The target is cytochrome c from Alphaproteobacteria.

Target sequence: MRSVVTALFVMFAAPAYAQSQPPIKAPAIAQTCIACHGIRGISTSKDSPSLAGQPDIFTQYQLVFMRDGQRQPGVMAGIVKTLTDENIRELGAYYAALAPPPPFAKAEPVDAAKANAIMGPRRCANCHKDDFSGQGETGRLAGQRPDYLIKALKDFRSGARRGRGMGAMMEVSVTLQDEDIALIAHYLAAKP

Starting binder: MSVREYLLRMMEREYRKFRRRVRGERRVKGFDFDDFKRRVRTSEDFDRVFSEFMRKLRRLLADA

A model of the two together, with the target as the first chain:
Amino acid sequence: MRSVVTALFVMFAAPAYAQSQPPIKAPAIAQTCIACHGIRGISTSKDSPSLAGQPDIFTQYQLVFMRDGQRQPGVMAGIVKTLTDENIRELGAYYAALAPPPPFAKAEPVDAAKANAIMGPRRCANCHKDDFSGQGETGRLAGQRPDYLIKALKDFRSGARRGRGMGAMMEVSVTLQDEDIALIAHYLAAKP
Amino acid sequence: MSVREYLLRMMEREYRKFRRRVRGERRVKGFDFDDFKRRVRTSEDFDRVFSEFMRKLRRLLADA
């Protein structure tokens, strides 16, 4: 005699906490992002950053600054011109809710002590947090593509990218040599 | 809209979230939201003013 007691979920309770949240629904506008930034914001394209797990405000800030010309958009120029304010809000919320990228698998091994000797005096963690997950208008660095981090740091150093109005990223980057930039980019890319 | 107007609207949204957290505090000591809005509207370095606003708001939320 088969007991037809439909206590259906009791037998599979083990992953419940990991799967309790509904799938995050991509806004329609996110379709224009996928080719460069990946279907869930984990980029496989050179110089295109991962967007997954970026702070909501950071994403909105960067998109509106590129659209207005305060940040040079580069290859994003055609995209940002078409974004409405509602699109920018939707993208900010969407990418912030995604799981962040794992450590970048192809990050070159680097001497962590050398990386910390460069980053410690510049107080990178004061803005980007100790785990480099970012907050507010300050981006996540952990797990980001090292080629993007190198490009971003060079752009800040040269003034091609201003960053926030306090000029903090230009100030911390102006004394970095190319070797320093590569070293810290690969260090950050390997972080969880 | 312009980046200045966008940041002003973002500031209003974030301030509204903050006020709900602090439950009816008319003003928080040492924080003047109208002054921040005025400075974002008028300053050439308005993005620095925006960053100052966000930093102070995060500190106030951490203390609440």

Every structure and outcome here is computed, so each verdict reflects a prediction and not an experiment.

What does R13K+R48K+F50L do to the starting binder? It is predicted to weaken binding greatly, and the model cannot place the design reliably. In the starting complex, R13 hydrogen-bonds to target Q60, R48 lies against target G165 and M166, and F50 rests on target Y61. Even conservative swaps can shorten reach or remove a ring, though these effects cannot be separated.

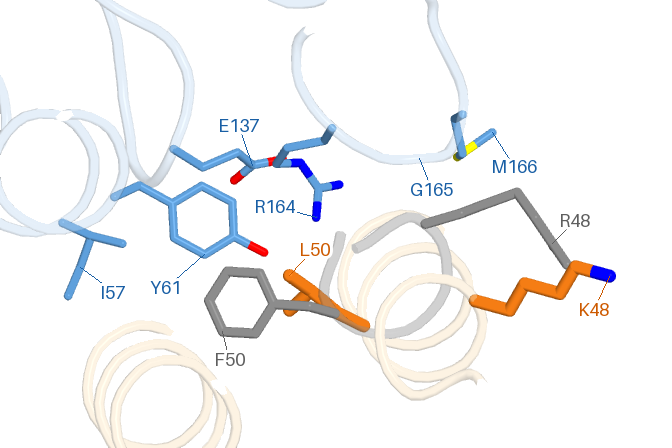
F50L and R48K near target Y61, G165 and M166, with old side chains gray, new ones orange and target residues blue. Dashes in these pictures mark polar contacts in a single prediction; some don't hold up in repeat predictions, and the text doesn't count them.

How does Y6F+M10K+D47N+R58N fare on the same binder? It comes out far behind in the prediction, with no dependable binding mode. Y6F removes the hydroxyl that can hydrogen-bond to target Q60, M10K puts a charge beside nonpolar target I57, and R58N gives up a salt bridge to target E137. Any could contribute.

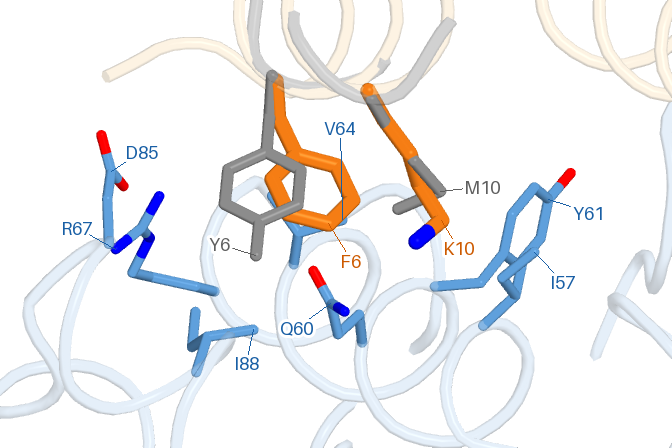
Y6F and M10K overlaid on the earlier pose, near target I57, Q60 and V64.

What happens with V3A+M10L+K29R? This design is expected to enhance affinity greatly and becomes the incumbent. A3 keeps valine's contacts with target V64, F65 and D68 and adds a backbone hydrogen bond to D68, perhaps because a smaller side chain lets the first helix sit closer. L10 retains target I57 but leaves Q60, while R29 makes no lasting contact. Elsewhere, binder E44 and D47 reach target R164, and F50 gains target I57. The credit belongs to the set.

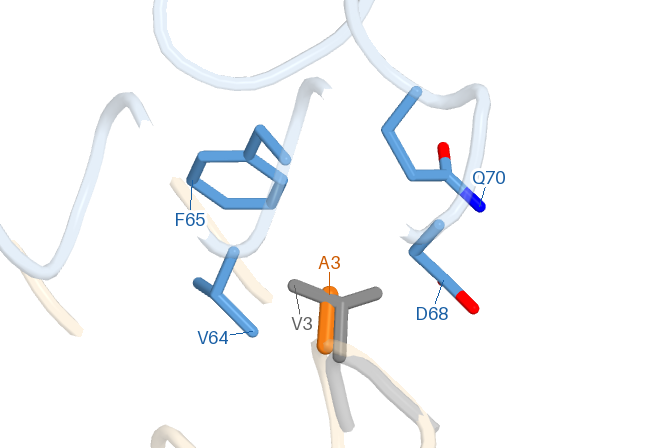
V3A beside target V64, F65 and D68.

With those mutations kept, what does M1R+R9Y+D47P+R58E do? It is predicted to be beneficial, so this design takes over as incumbent. R1 keeps a backbone hydrogen bond to target R67, though it brings a like charge near target R89. Y9 lies against R89, where R9 made no steady contact, plausibly replacing repulsion with packing. P47 gives up aspartate's salt bridge to target R164 but fits against F65, R164 and G165. E58 loses the salt bridge to target E137, which binder R55 takes up, and binder R13 now pairs with target D56.

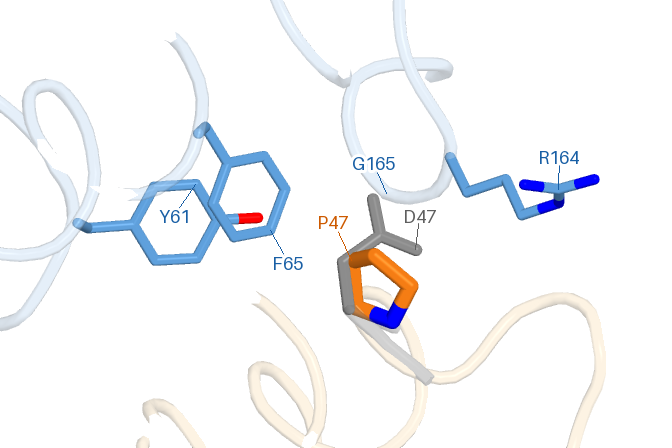
D47P beside target F65, R164 and G165.

How does A3R+E14K+D45N+R55Q compare with this incumbent? It is expected to reduce affinity sharply, and no convincing complex emerges. A3 sits against target F65 and D68, where arginine may be too large. R55Q removes the charge that pairs with target E137, and E14K reverses a charge next to target I57.

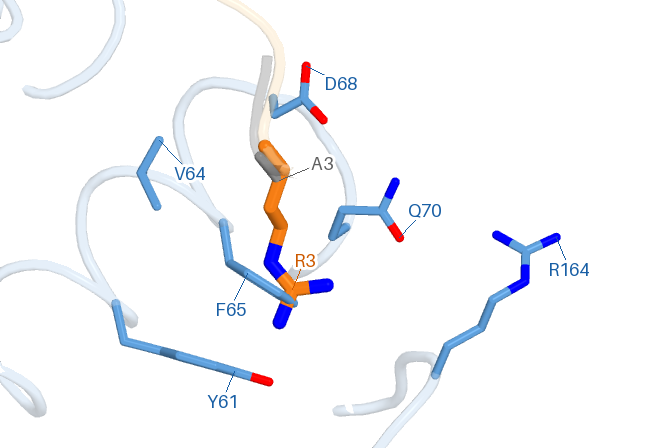
A3R overlaid on the earlier pose, near target F65 and D68.

What about L7K+R48F+F50Y? The design is predicted to be strongly deleterious, leaving its placement uncertain. L7 covers target Y61 and F65, and F50 touches target I57, Y61 and E137. A charge or hydroxyl on this largely nonpolar patch may pay for shedding water without finding a partner. R48 has no stable contact to lose.

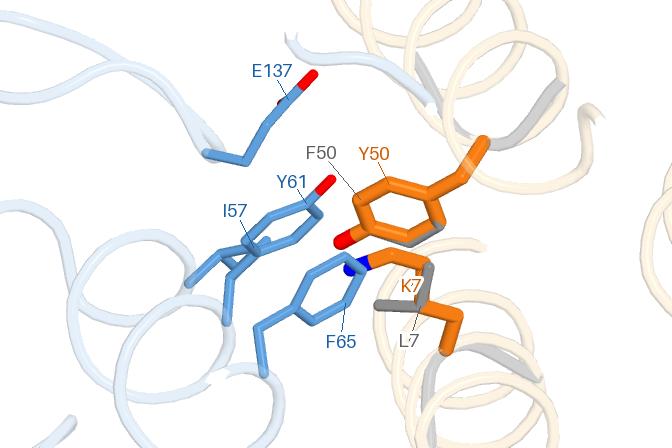
L7K and F50Y overlaid on the earlier pose, near target I57, Y61 and F65.

Where does R13Q+E14I+F50E land? It falls far behind in the prediction and yields no trustworthy pose. Glutamine cannot keep R13's salt bridge to target D56. F50E replaces a packed ring with an acid near target E137, which probably outweighs anything I14 could gain against target I57.

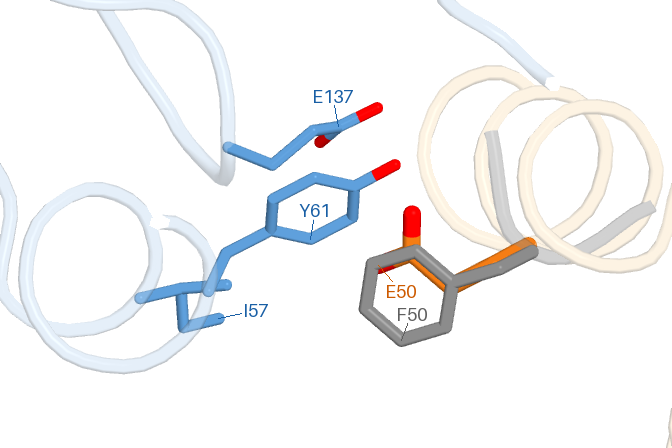
F50E overlaid on the earlier pose, near target I57, Y61 and E137.

What follows from A3H+L7S+R13H+D45N? Binding is predicted to weaken greatly, and the binder shifts. On the target, H3 hydrogen-bonds to Q70, S7 to Y61, and H13 to R89. But leucine's packing on target Y61 and F65 disappears, as does the salt bridge to target D56, and binder P47 leaves F65. The new hydrogen bonds appear to be poor compensation.

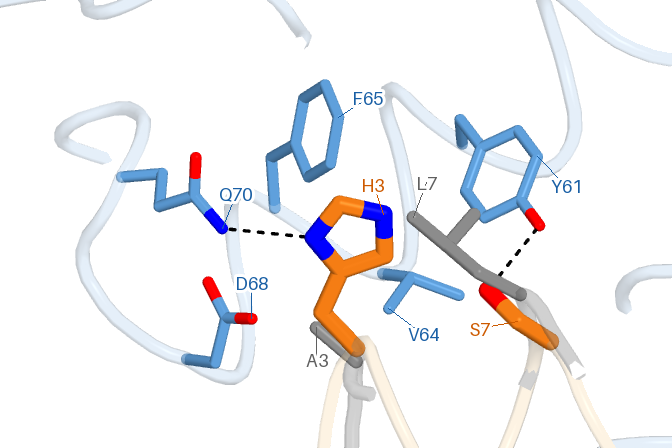
A3H and L7S beside target Y61, F65, D68 and Q70.

What is the effect of R1E+L7I+S51R? Affinity is expected to drop steeply, and the model settles on no clear arrangement. E1 would relieve the like charge near target R89 but introduce one by target D85. Isoleucine branches closer to the backbone than L7 and may fit target Y61 and F65 less well. S51R replaces a compact hydrogen-bond donor to target E137 with a much longer one.

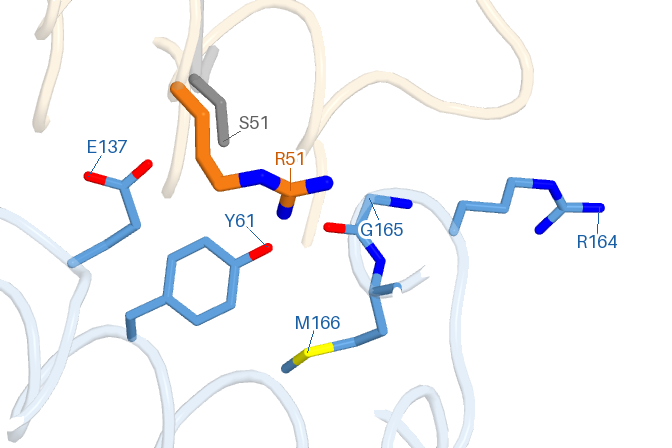
S51R overlaid on the earlier pose, near target Y61 and E137.

How does L10F+F50M+R55A perform? It is predicted to be highly deleterious, with no reliable docking. L10 only grazes target I57 and Q60, but the other mutations remove the ring against target Y61 and the salt bridge to target E137. Every replacement of F50 so far belongs to a losing design, suggesting that its shape matters as well as its nonpolar character.

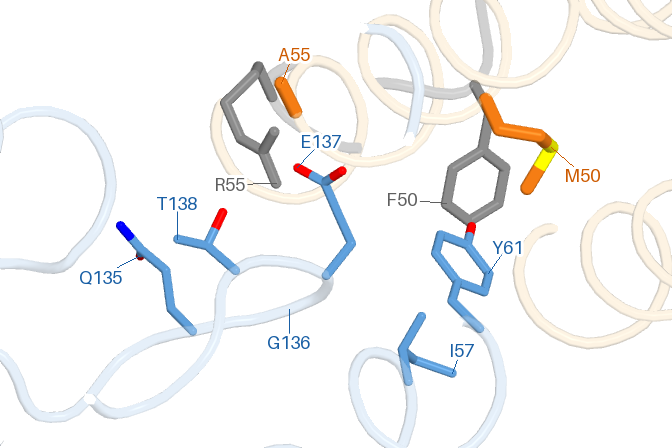
F50M and R55A near target I57, Y61 and E137.

What does R1M+A3K+V28A bring? It comes out far behind in the prediction, without a well-defined complex. M1 is present in earlier designs that dock, and V28 has no steady target contact. Suspicion therefore falls on K3, which may crowd target F65 despite complementing the charge of target D68.

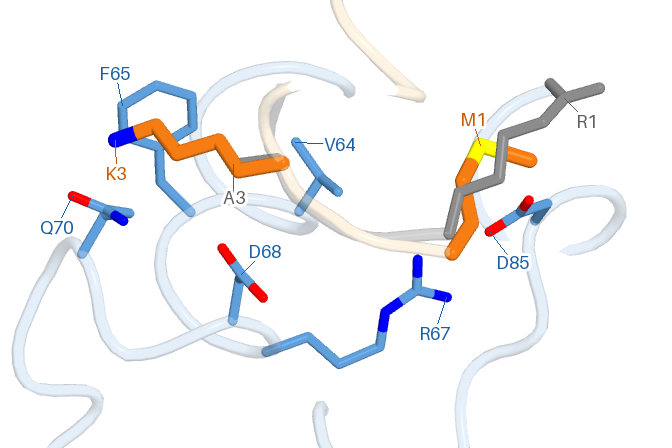
A3K and R1M overlaid on the earlier pose, near target F65, R67, D68 and D85.

And Y6E+D45E+E58W? This design is expected to reduce affinity greatly, and its position on the target is unresolved. Y6 hydrogen-bonds to target Q60 and nestles against V64, D85 and I88. Glutamate would lose that ring surface and bring an acid near target D85. The other mutations alter lighter contacts, with target G165 and Q135.

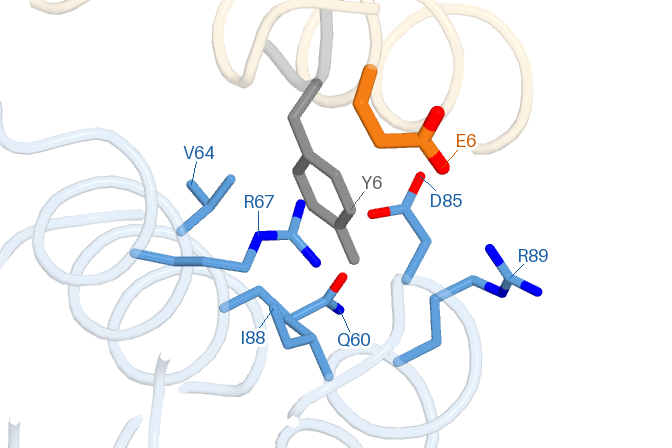
Y6E overlaid on the earlier pose, near target Q60, V64, D85 and I88.

How does S2N+A3R+Y6H+S51H turn out? It is predicted to weaken binding severely, and no credible pose is found. Position 3 again receives a bulky residue. Histidine can form hydrogen bonds, but it lacks Y6's reach toward target Q60 and is much larger than S51 beside target E137.

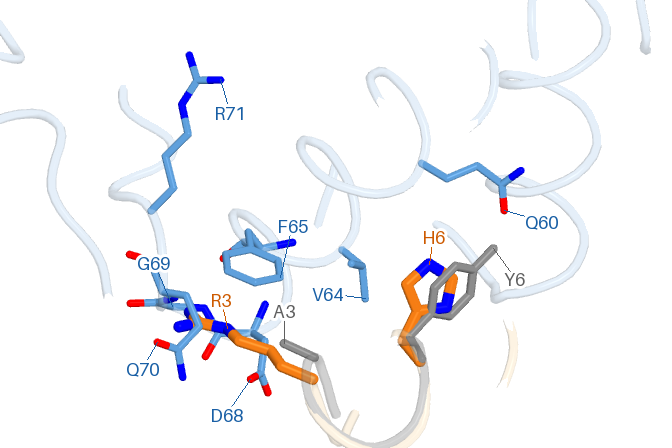
Y6H and A3R overlaid on the earlier pose, near target Q60, V64, F65 and D68.

What does S2A+Y9W+R55N change? It is predicted to be strongly deleterious, although the design still docks. W9 lies against target R89 as tyrosine does, and position 2 remains marginal. N55 loses the salt bridge to target E137, and A3 loses its backbone hydrogen bond to target D68. Those losses plausibly explain the drop, though tryptophan is not cleared.

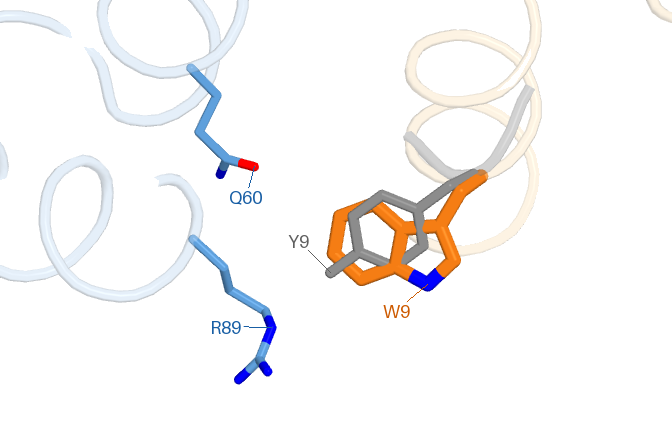
Y9W beside target Q60 and R89.

What comes of A3D+Y6F+E14M+P47E? It ranks far behind in the prediction, and the model offers no assured placement. D3 puts an acid beside target D68, and F6 lacks the hydroxyl for target Q60. E47 might pair with target R164, but it gives up proline's compact fit against target F65 and G165.

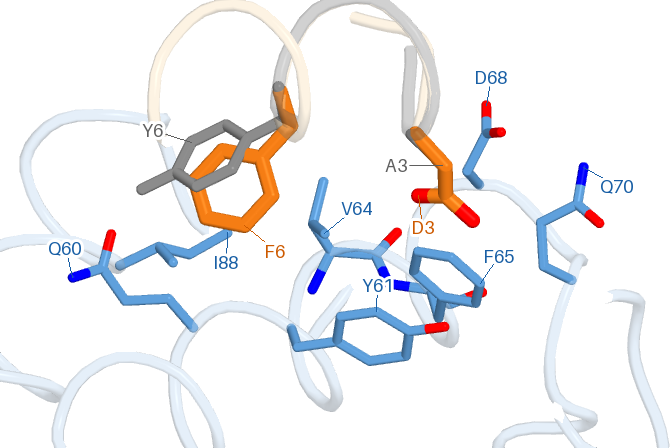
Y6F and A3D overlaid on the earlier pose, near target Q60, V64, F65 and D68.

The best design overall carries V3A+M10L+K29R and M1R+R9Y+D47P+R58E. It has a confidently modelled interface and is predicted to bind far better than the start.

Final binder: RSAREYLLYLMEREYRKFRRRVRGERRVRGFDFDDFKRRVRTSEDFPRVFSEFMRKLERLLADA

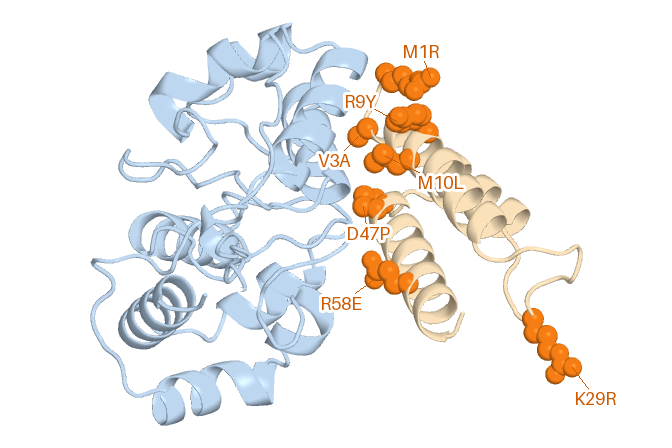
The final complex, with the target pale blue, the binder pale orange and side chains that differ from the start as orange spheres.

The predictions favor a binder that covers the target's helical patch of I57, Y61, V64 and F65 with closely fitting side chains. On the binder, that means small alanine at 3, leucine at 7, phenylalanine at 50, and tyrosine at 6, which also hydrogen-bonds to target Q60. Binder P47 and M54 extend the packing, and Y9 rests on target R89. Around this core, the predictions favor binder R13 opposite target D56, and binder S51 and R55 opposite target E137.

They disfavor bulk or charge at binder position 3, polar residues at 7, replacement of Y6 or F50, and loss of the salt bridges from R13 and R55. Because every design changes several residues at once, these preferences are inferred from recurring patterns and contacts, and none is established on its own.